# Mutations in a minibinder against a HAD family phosphatase

The target was a HAD family phosphatase from Prevotella sp.

Target sequence: MFQAALFDLDGVVLDTESQYTTFWAGVFERYYGDGETYAQKIKGQTLTQIYHAYFDGDQQRQQLITSQLVDFEHNMGFPYIPGFEAFVTSLRASSVRTAIVTSSASDKMANVYRAHPELIPYFDLILTAGDFPRSKPAPDCYLLAASRLGVAPADCVVFEDSINGLRSGRDSGASVVGLATTNPREVVAPLADVVIPDFTVVTSPQCLADQLAAAHRQQ

Starting binder sequence: MSDESEEYDEILKALRELSKELVRVYKELRSSGGGGYSEDTAAEFVALFQIIAEAREEVYERAAQ

Computed backbone of the complex, before any changes:
């Protein structure tokens, strides 16, 4: 039985990635056309990378898009990924330690907390962008979370949806559950021990532990 | 296990149970839609949960000494 569960936030705890895709599709449709294609291309890139690739030298347009992004993030929704609350509650009832490990800054987390004050006590630890020296895909964030919880990485399970996050989790030595939310199952499966569409298919922490043990025997 | 270790474990358990009850109360207030729920109510619960998290961290630090 694993002793800690380490969760990415966006696309794992919160169903937020589709909202960002819709926002960027609108931006790219305005300036490039074919907005959905470009929105898929920029998944996982930072704002700086997007600006260098597509809006280089156009500071006025960058400032306008940044203003629009700030407004979007202020008004966006933070629905839970289906089944998450029941799952995290079952983990805590089973004395499994829980953490969020997110690339989000503290400003975004304030909006998340305002929408979901109850999110805070679901977790023993919340690590944000400023807490670790190297970003995903480096394993630093998941190693730090394991250390702070007092759990060996091999006794942790990482829940991730992004290529960089899945690599970070695997390189930490944890078991990895991939969520087919931001990326399709075919992209997630090579980087994960188990793939789920959301938490509604996870009947119990022990059932998941059995699936992970079975996956490790086939490797 | 020392008496201090058992005392710290009991305090941590109490903080966890307090958080569970407060989550239940918050959700009741949010779902009722009555005059008790507002943006101020959400902010008050955020502050309360953050205070509890800070208290938990303090107990953990003392237990590690």
């Amino acid at each position: 039985m694993f002793q800690a569960a380490l969760f990415d936030l966006d696309g794992v705890v919160l169903d937020t990635e589709s909202q960002y895709t819709t926002f960027w599709a609108g931006v790219f449709e305005r300036y490039y056309g074919d907005g959905e294609t470009y929105a898929q291309k920029i998944k996982g890139q930072t704002l700086t990378q997007i600006y260098h690739a597509y809006f280089d030298g156009d500071q006025q347009r960058q400032q306008l898009i940044t203003s629009q992004l700030v407004d979007f993030e202020h008004n966006m929704g933070f629905p839970y990924i289906p089944g998450f609350e029941a799952f995290v509650t079952s983990l805590r009832a089973s004395s499994v330690r829980t953490a969020i490990v997110t690339s989000s800054a503290s400003d975004k987390m304030a909006n998340v907390y305002r929408a979901h004050p109850e999110l805070i006590p679901y977790f023993d630890l919340i690590l944000t962008a400023g807490d670790f020296p190297r970003s995903k895909p480096a394993p630093d964030c998941y190693l730090l979370a394991a250390s702070r919880l007092g759990v060996a990485p091999a006794d942790c399970v990482v829940f991730e949806d992004s290529i960089n996050g899945l690599r970070s989790g695997r390189d930490s030595g944890a078991s990895v559950v991939g969520l087919a939310t931001t990326n399709p199952r075919e992209v997630v499966a090579p980087l994960a021990d188990v793939v789920i569409p959301d938490f509604t298919v996870v009947t119990s922490p022990q059932c998941l532990a059995d699936q992970l043990a079975a996956a490790h025997r086939q490797q | 296990m020392s008496d201090e270790s058992e005392e710290y474990d009991e305090i941590l358990k109490a903080l966890r149970e307090l958080s569970k009850e407060l989550v239940r109360v918050y959700k009741e207030l949010r779902s009722s839609g009555g005059g008790g729920y507002s943006e101020d109510t959400a902010a008050e619960f955020v502050a309360l949960f953050q205070i509890i998290a800070e208290a938990r961290e303090e107990v953990y630090e003392r237990a590690a000494q």

All structures and binding outcomes described here were computed predictions, not measurements.

1. R30K and F45H were together predicted to be very harmful relative to the starting binder, which remained the parent, the best design so far. Binder R30, on helix 1, had formed a salt bridge with target E118, while F45, on helix 2, lay against target P117. The mutant could not be placed reliably on the target. Lysine kept the charge but offered fewer hydrogen bonds, and histidine was a more polar partner for proline; either could have mattered.

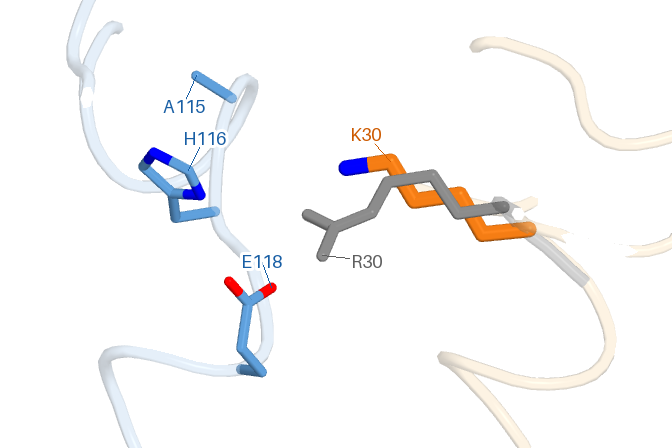
R30K near target A115, H116 and E118, with the old side chain in gray, the new one in orange and target residues in blue. Only one of the repeated predictions is pictured each time, with dashes for its possible hydrogen bonds; some don't hold up in repeat predictions, and the text doesn't count them.

2. F49M with E57R was predicted to be harmful and was not kept. The binder's F49 ring had covered target P117, I120 and P121, whereas methionine missed P121. R57 reached target L125 and L127 and paired with D131, but the binder shifted, and its K27 lost bonds to target E85 and Y122. The losses may have outweighed the new salt bridge.

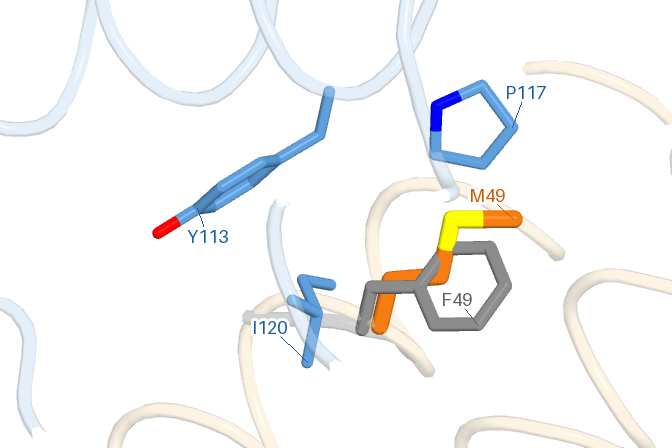
F49M beside target Y113, P117 and I120, with the old binder laid onto the new pose.

3. E57R with A63R was predicted to be helpful, and this design became the parent. Binder E57 had only grazed target R148, and R57 found no steady partner. Position 63, previously out of contact, now put an arginine near target R97, while binder R16 approached target R92. Both were meetings of like charges, so the contacts did not explain the gain.

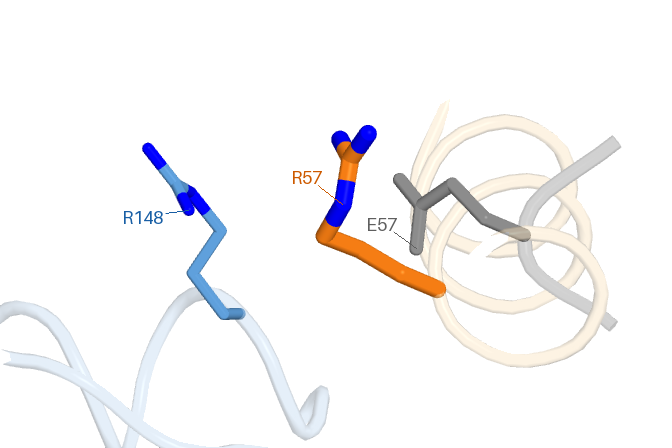
E57R shown with target R148.

4. The pair R30L and A42M was predicted to be harmful and was dropped. Leucine could not replace the salt bridge from binder R30 to target E118, and methionine lost the faint contact of A42 with target R114 and P117. The binder moved, bringing its R16 and K20 to target P121 but separating its K27 from target E85, E118 and Y122. Losing these polar links along helix 1 was a plausible cost.

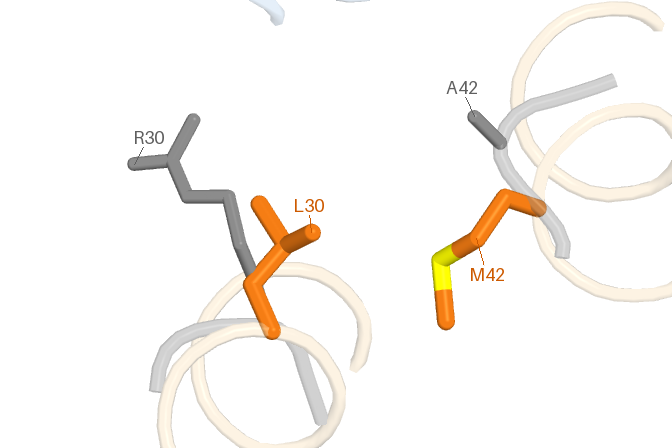
R30L and A42M, with the old binder laid onto the new pose and no target residue close enough to draw.

5. Y26E and Y60F were predicted to be strongly harmful, leaving the parent unchanged. Binder Y26 had rested on target P117 and E118, and Y60 on target D124. No dependable model of the complex emerged. Glutamate at 26 would have removed an aromatic surface and set a negative charge beside target E118, although the missing hydroxyl at 60 could also have contributed.

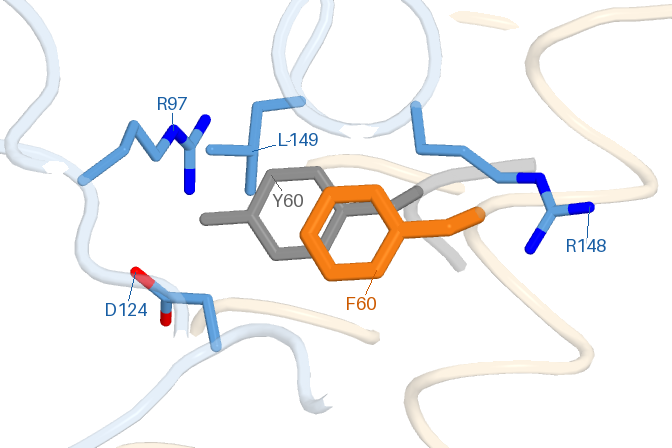
Y60F among target R97, D124, R148 and L149.

6. Combining A42M with R63E was predicted to be very harmful, and neither was retained. Binder A42 had brushed target R114 and P117, and R63 had sat near target R97. Glutamate might have been expected to turn that repulsion into attraction, yet the binder's position became uncertain. Methionine may have been too bulky at 42, as in design 4, but it was never tested alone.

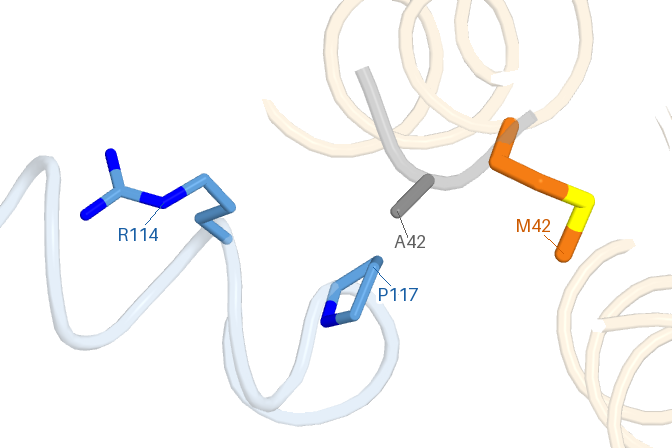
A42M near target R114 and P117, with the variant laid onto the parent's pose.

7. R16L with F49Y was predicted to be highly harmful and was discarded. Binder R16, although close to target R92, had formed a salt bridge with target D124; leucine instead leaned on target P121. Y49 kept target P117 and I120 but lost P121, perhaps because its hydroxyl suited this nonpolar patch poorly. As the binder shifted, its K27 left target E85 and Y122 and replaced binder R30 as the partner of target E118.

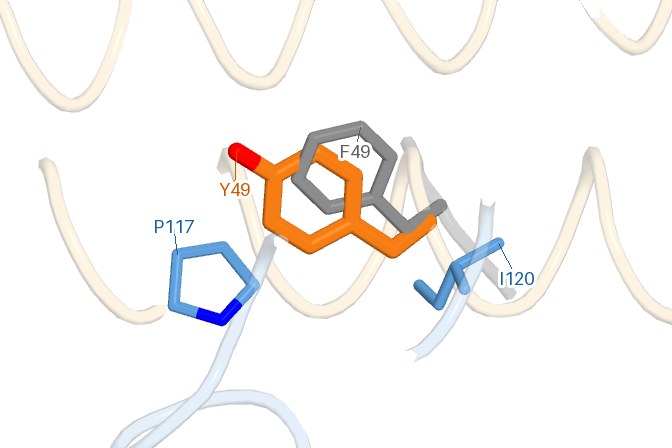
F49Y beside target P117 and I120, with the old binder laid onto the new pose.

8. The design carrying Y37E and F49Y was predicted to be very harmful to binding, so the parent stood. Binder Y37 lay in the loop without a lasting target contact, while F49 covered target P117, I120 and P121. The mutant had no reliable placement. A second setback involving F49Y suggested a preference for phenylalanine, though an indirect effect of the loop charge remained possible.

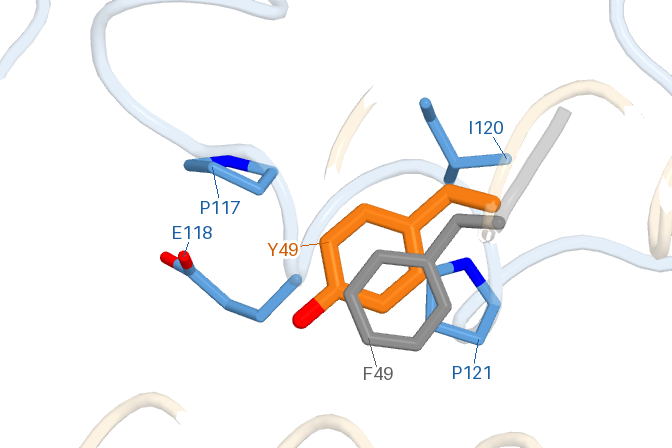
F49Y with target P117, E118, I120 and P121, the variant superimposed on the parent's pose.

9. Q50A and Y60F were predicted to be strongly harmful and were not carried forward. Alanine removed the light contact of binder Q50 with target Y113 and I120. The ring at 60 exchanged target D124 for R148 and L149, and binder R16 also lost its salt bridge to target D124. The tyrosine hydroxyl may have helped hold the binder near this aspartate, but its effect could not be separated from that of shortening Q50.

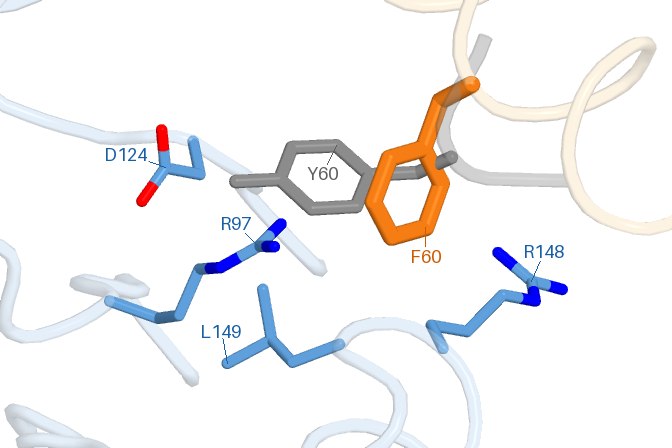
Y60F with target R97, D124, R148 and L149.

10. Together, R30L and Q50Y were predicted to be very harmful, and the parent was kept. Binder R30 had paired with target E118, and Q50 had just reached target Y113 and I120. With no trustworthy arrangement for the mutant, the cause could only be inferred: leucine removed a complementary charge, and a rigid tyrosine may have crowded a site that accommodated glutamine.

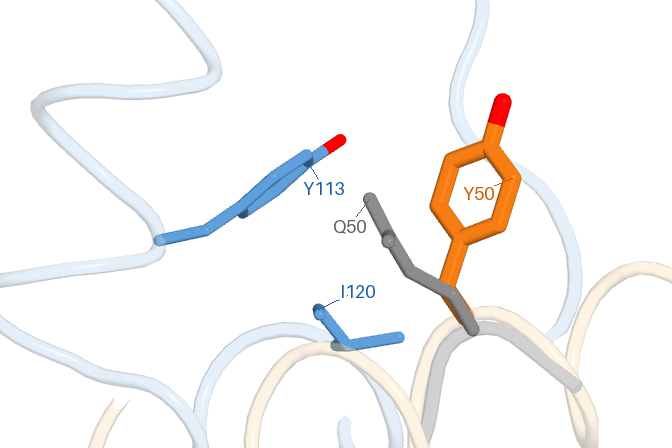
Q50Y near target Y113 and I120, with the variant laid onto the parent's pose.

11. K27L with Y60L was predicted to be highly harmful and was set aside. Binder L27 still touched target E118 but could not reproduce lysine's salt bridge to target E85 or hydrogen bond to Y122. L60 only skimmed target D124 and R148, where tyrosine had rested against D124, and binder R56 lost a hydrogen bond to the backbone of target F123. Leucine appeared to be a poor match for these polar surroundings.

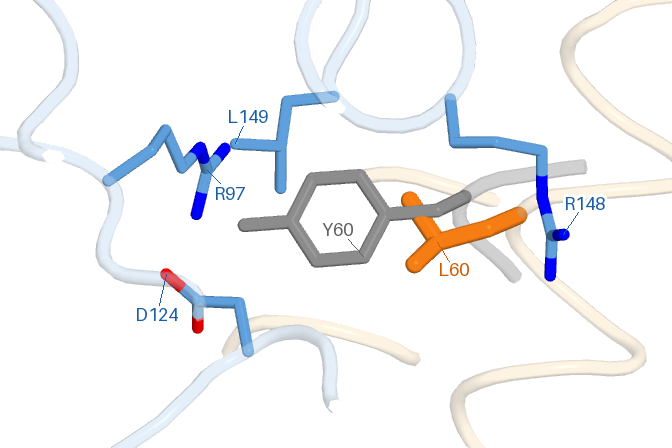
Y60L among target R97, D124, R148 and L149.

12. R16K and V46E were predicted to be very harmful, and both were rejected. Binder R16 had paired with target D124, and V46 had nestled against target Y113 and P117. The new complex could not be modelled with confidence. Burying a carboxylate against those two rings was a likely penalty, although lysine at 16 may also have been an imperfect substitute for arginine.

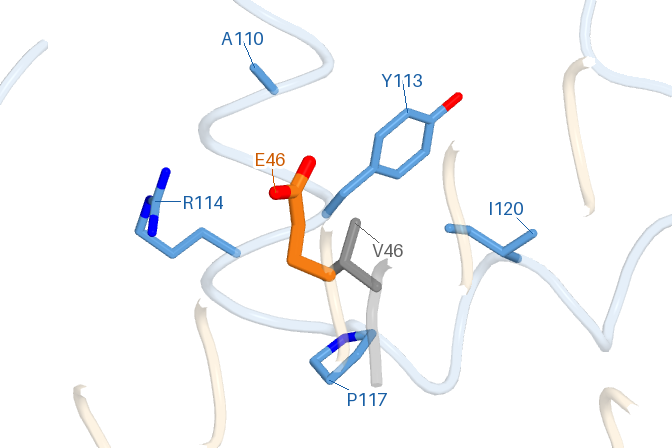
V46E surrounded by target A110, Y113, R114, P117 and I120.

13. The combination of K27E and R30W was predicted to be strongly harmful and was not adopted. Binder K27 and R30 had formed salt bridges with target E85 and E118, respectively. The mutations reversed one charge and replaced the other with a large ring, and no clear binding mode remained. This acidic part of the target probably favored positive partners.

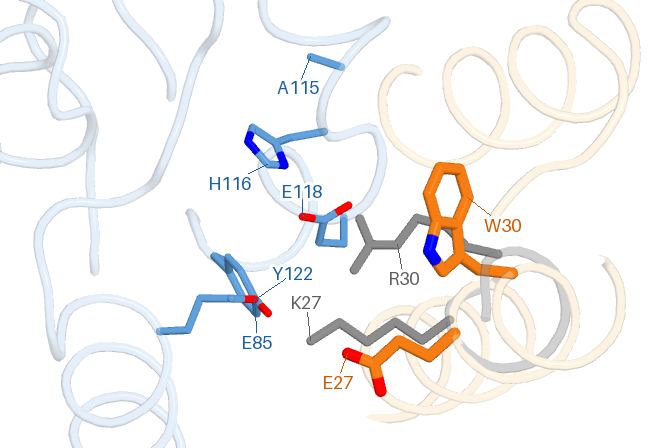
K27E and R30W near target E85, A115, H116, E118 and Y122, with the variant laid onto the parent's pose.

14. A42V with V46I was predicted to be harmful, and the parent stayed in place. Binder position 42 still grazed target R114 and P117, and position 46 still lay against target Y113 and P117. These unchanged contacts did not account for the decline; the larger side chains simply found no new partners.

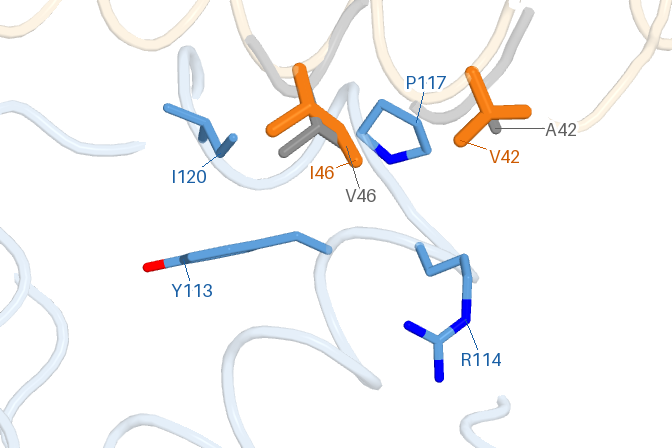
V46I and A42V beside target Y113, R114, P117 and I120.

15. Y8F and A53N were predicted to be very helpful, and both joined E57R and A63R in a new parent. Binder position 8 had no steady target contact before or after. A53 had scarcely reached target I120, whereas asparagine hydrogen-bonded to the backbone of target I126, a strand residue whose peptide groups offered a natural partner for an amide. The binder shifted: its K20 met target P121, its V23 met target P117, and its Y26 bonded to the backbone of target R114. Binder K27 left target E85 and Y122 for a salt bridge with E118, while binder R30 gave up that glutamate and bonded to the backbone of target R114 and A115. The N53 bond may have favored this arrangement, but neither mutation was tested alone.

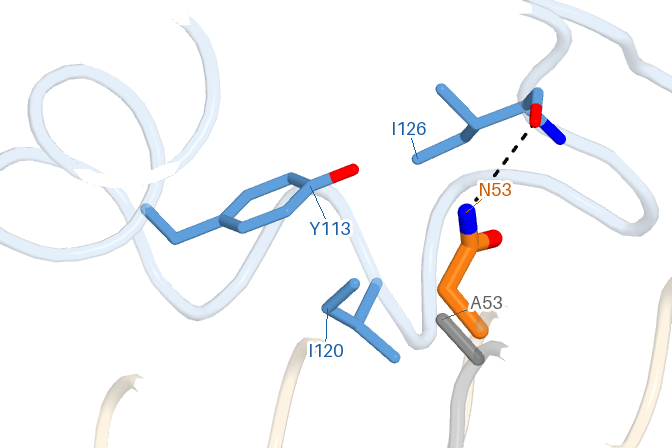
A53N with target Y113, I120 and I126, the old binder laid onto the new pose.

16. Against this parent, R16I and S19R were predicted to be very harmful and were not kept. Binder R16 had formed a salt bridge with target D124, and the small S19 had fitted against target I120. The mutant's placement was unresolved. Isoleucine could not maintain the charge pair, and arginine at 19 may have forced bulk and charge into a close nonpolar contact.

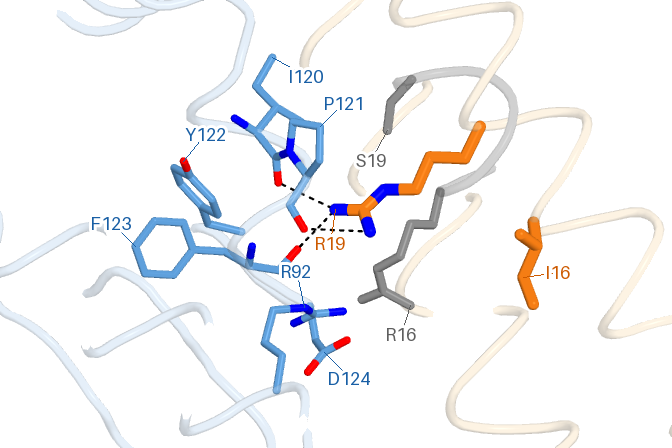
S19R and R16I near target R92, I120, P121, Y122, F123 and D124.

17. N53H with E61Q was predicted to be harmful, so the parent was retained. Binder H53 preserved the hydrogen bond to the backbone of target I126 and also pressed against that residue. Q61 still touched target R148 but lacked glutamate's salt bridge. Binder Q50 lost its bond to the backbone of target S106, and binder R56 its packing against target D124. The missing charge, the larger ring at 53, or both could have been responsible.

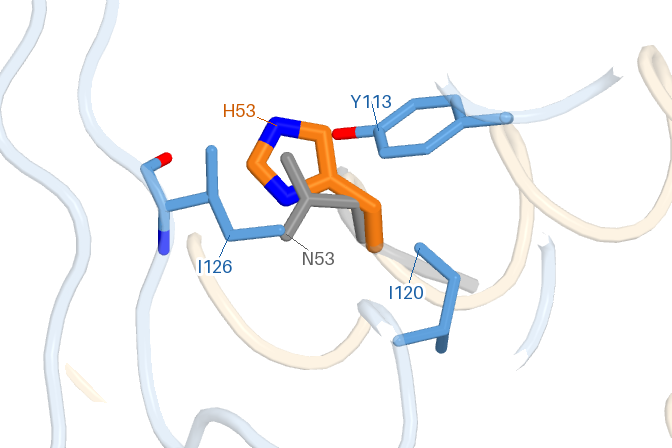
N53H beside target Y113, I120 and I126.

The best binder overall was design 15, carrying Y8F, A53N, E57R and A63R. It was predicted to be far better than the start, with a confidently modelled interface.

Final binder sequence: MSDESEEFDEILKALRELSKELVRVYKELRSSGGGGYSEDTAAEFVALFQIINEARREVYERRAQ

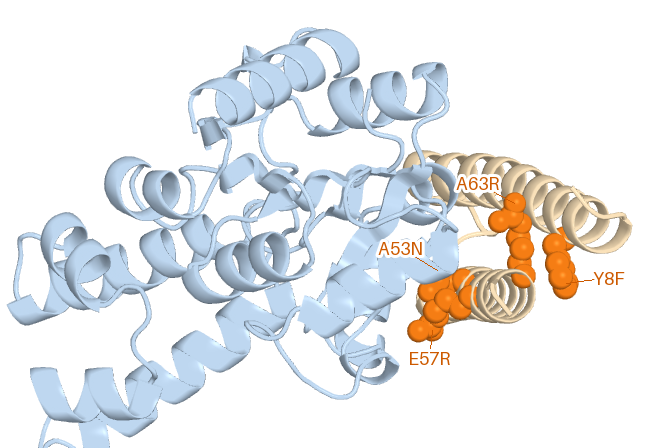
The whole final complex, with the target in pale blue, the binder in pale orange and side chains that differ from the start as orange spheres.

The predictions favored a binder that covered target P117, I120 and P121 with nonpolar and aromatic side chains, supplied by V23, Y26 and F49, with a small residue at 19 and valine nearby at 46. Around this patch, they favored hydrogen bonds to the target's backbone: from binder Y26 and R30 to target R114, from Q50 to target S106, from N53 to target I126, and from R56 to target I120, F123 and D124. Binder Y60 added a broad contact across target D124, L125, R148 and L149. Complementary charges completed the interface, with binder R16, K27, R57 and E61 meeting target D124, E118, D131 and R148, respectively.

The predictions disfavored designs that removed the positive charge at binder 16, 27 or 30, placed an acid at 26 or 46, enlarged 19 or 42, or replaced F49, Q50 or Y60. Because the mutations always came in pairs, each of these preferences remained an inference about the individual position.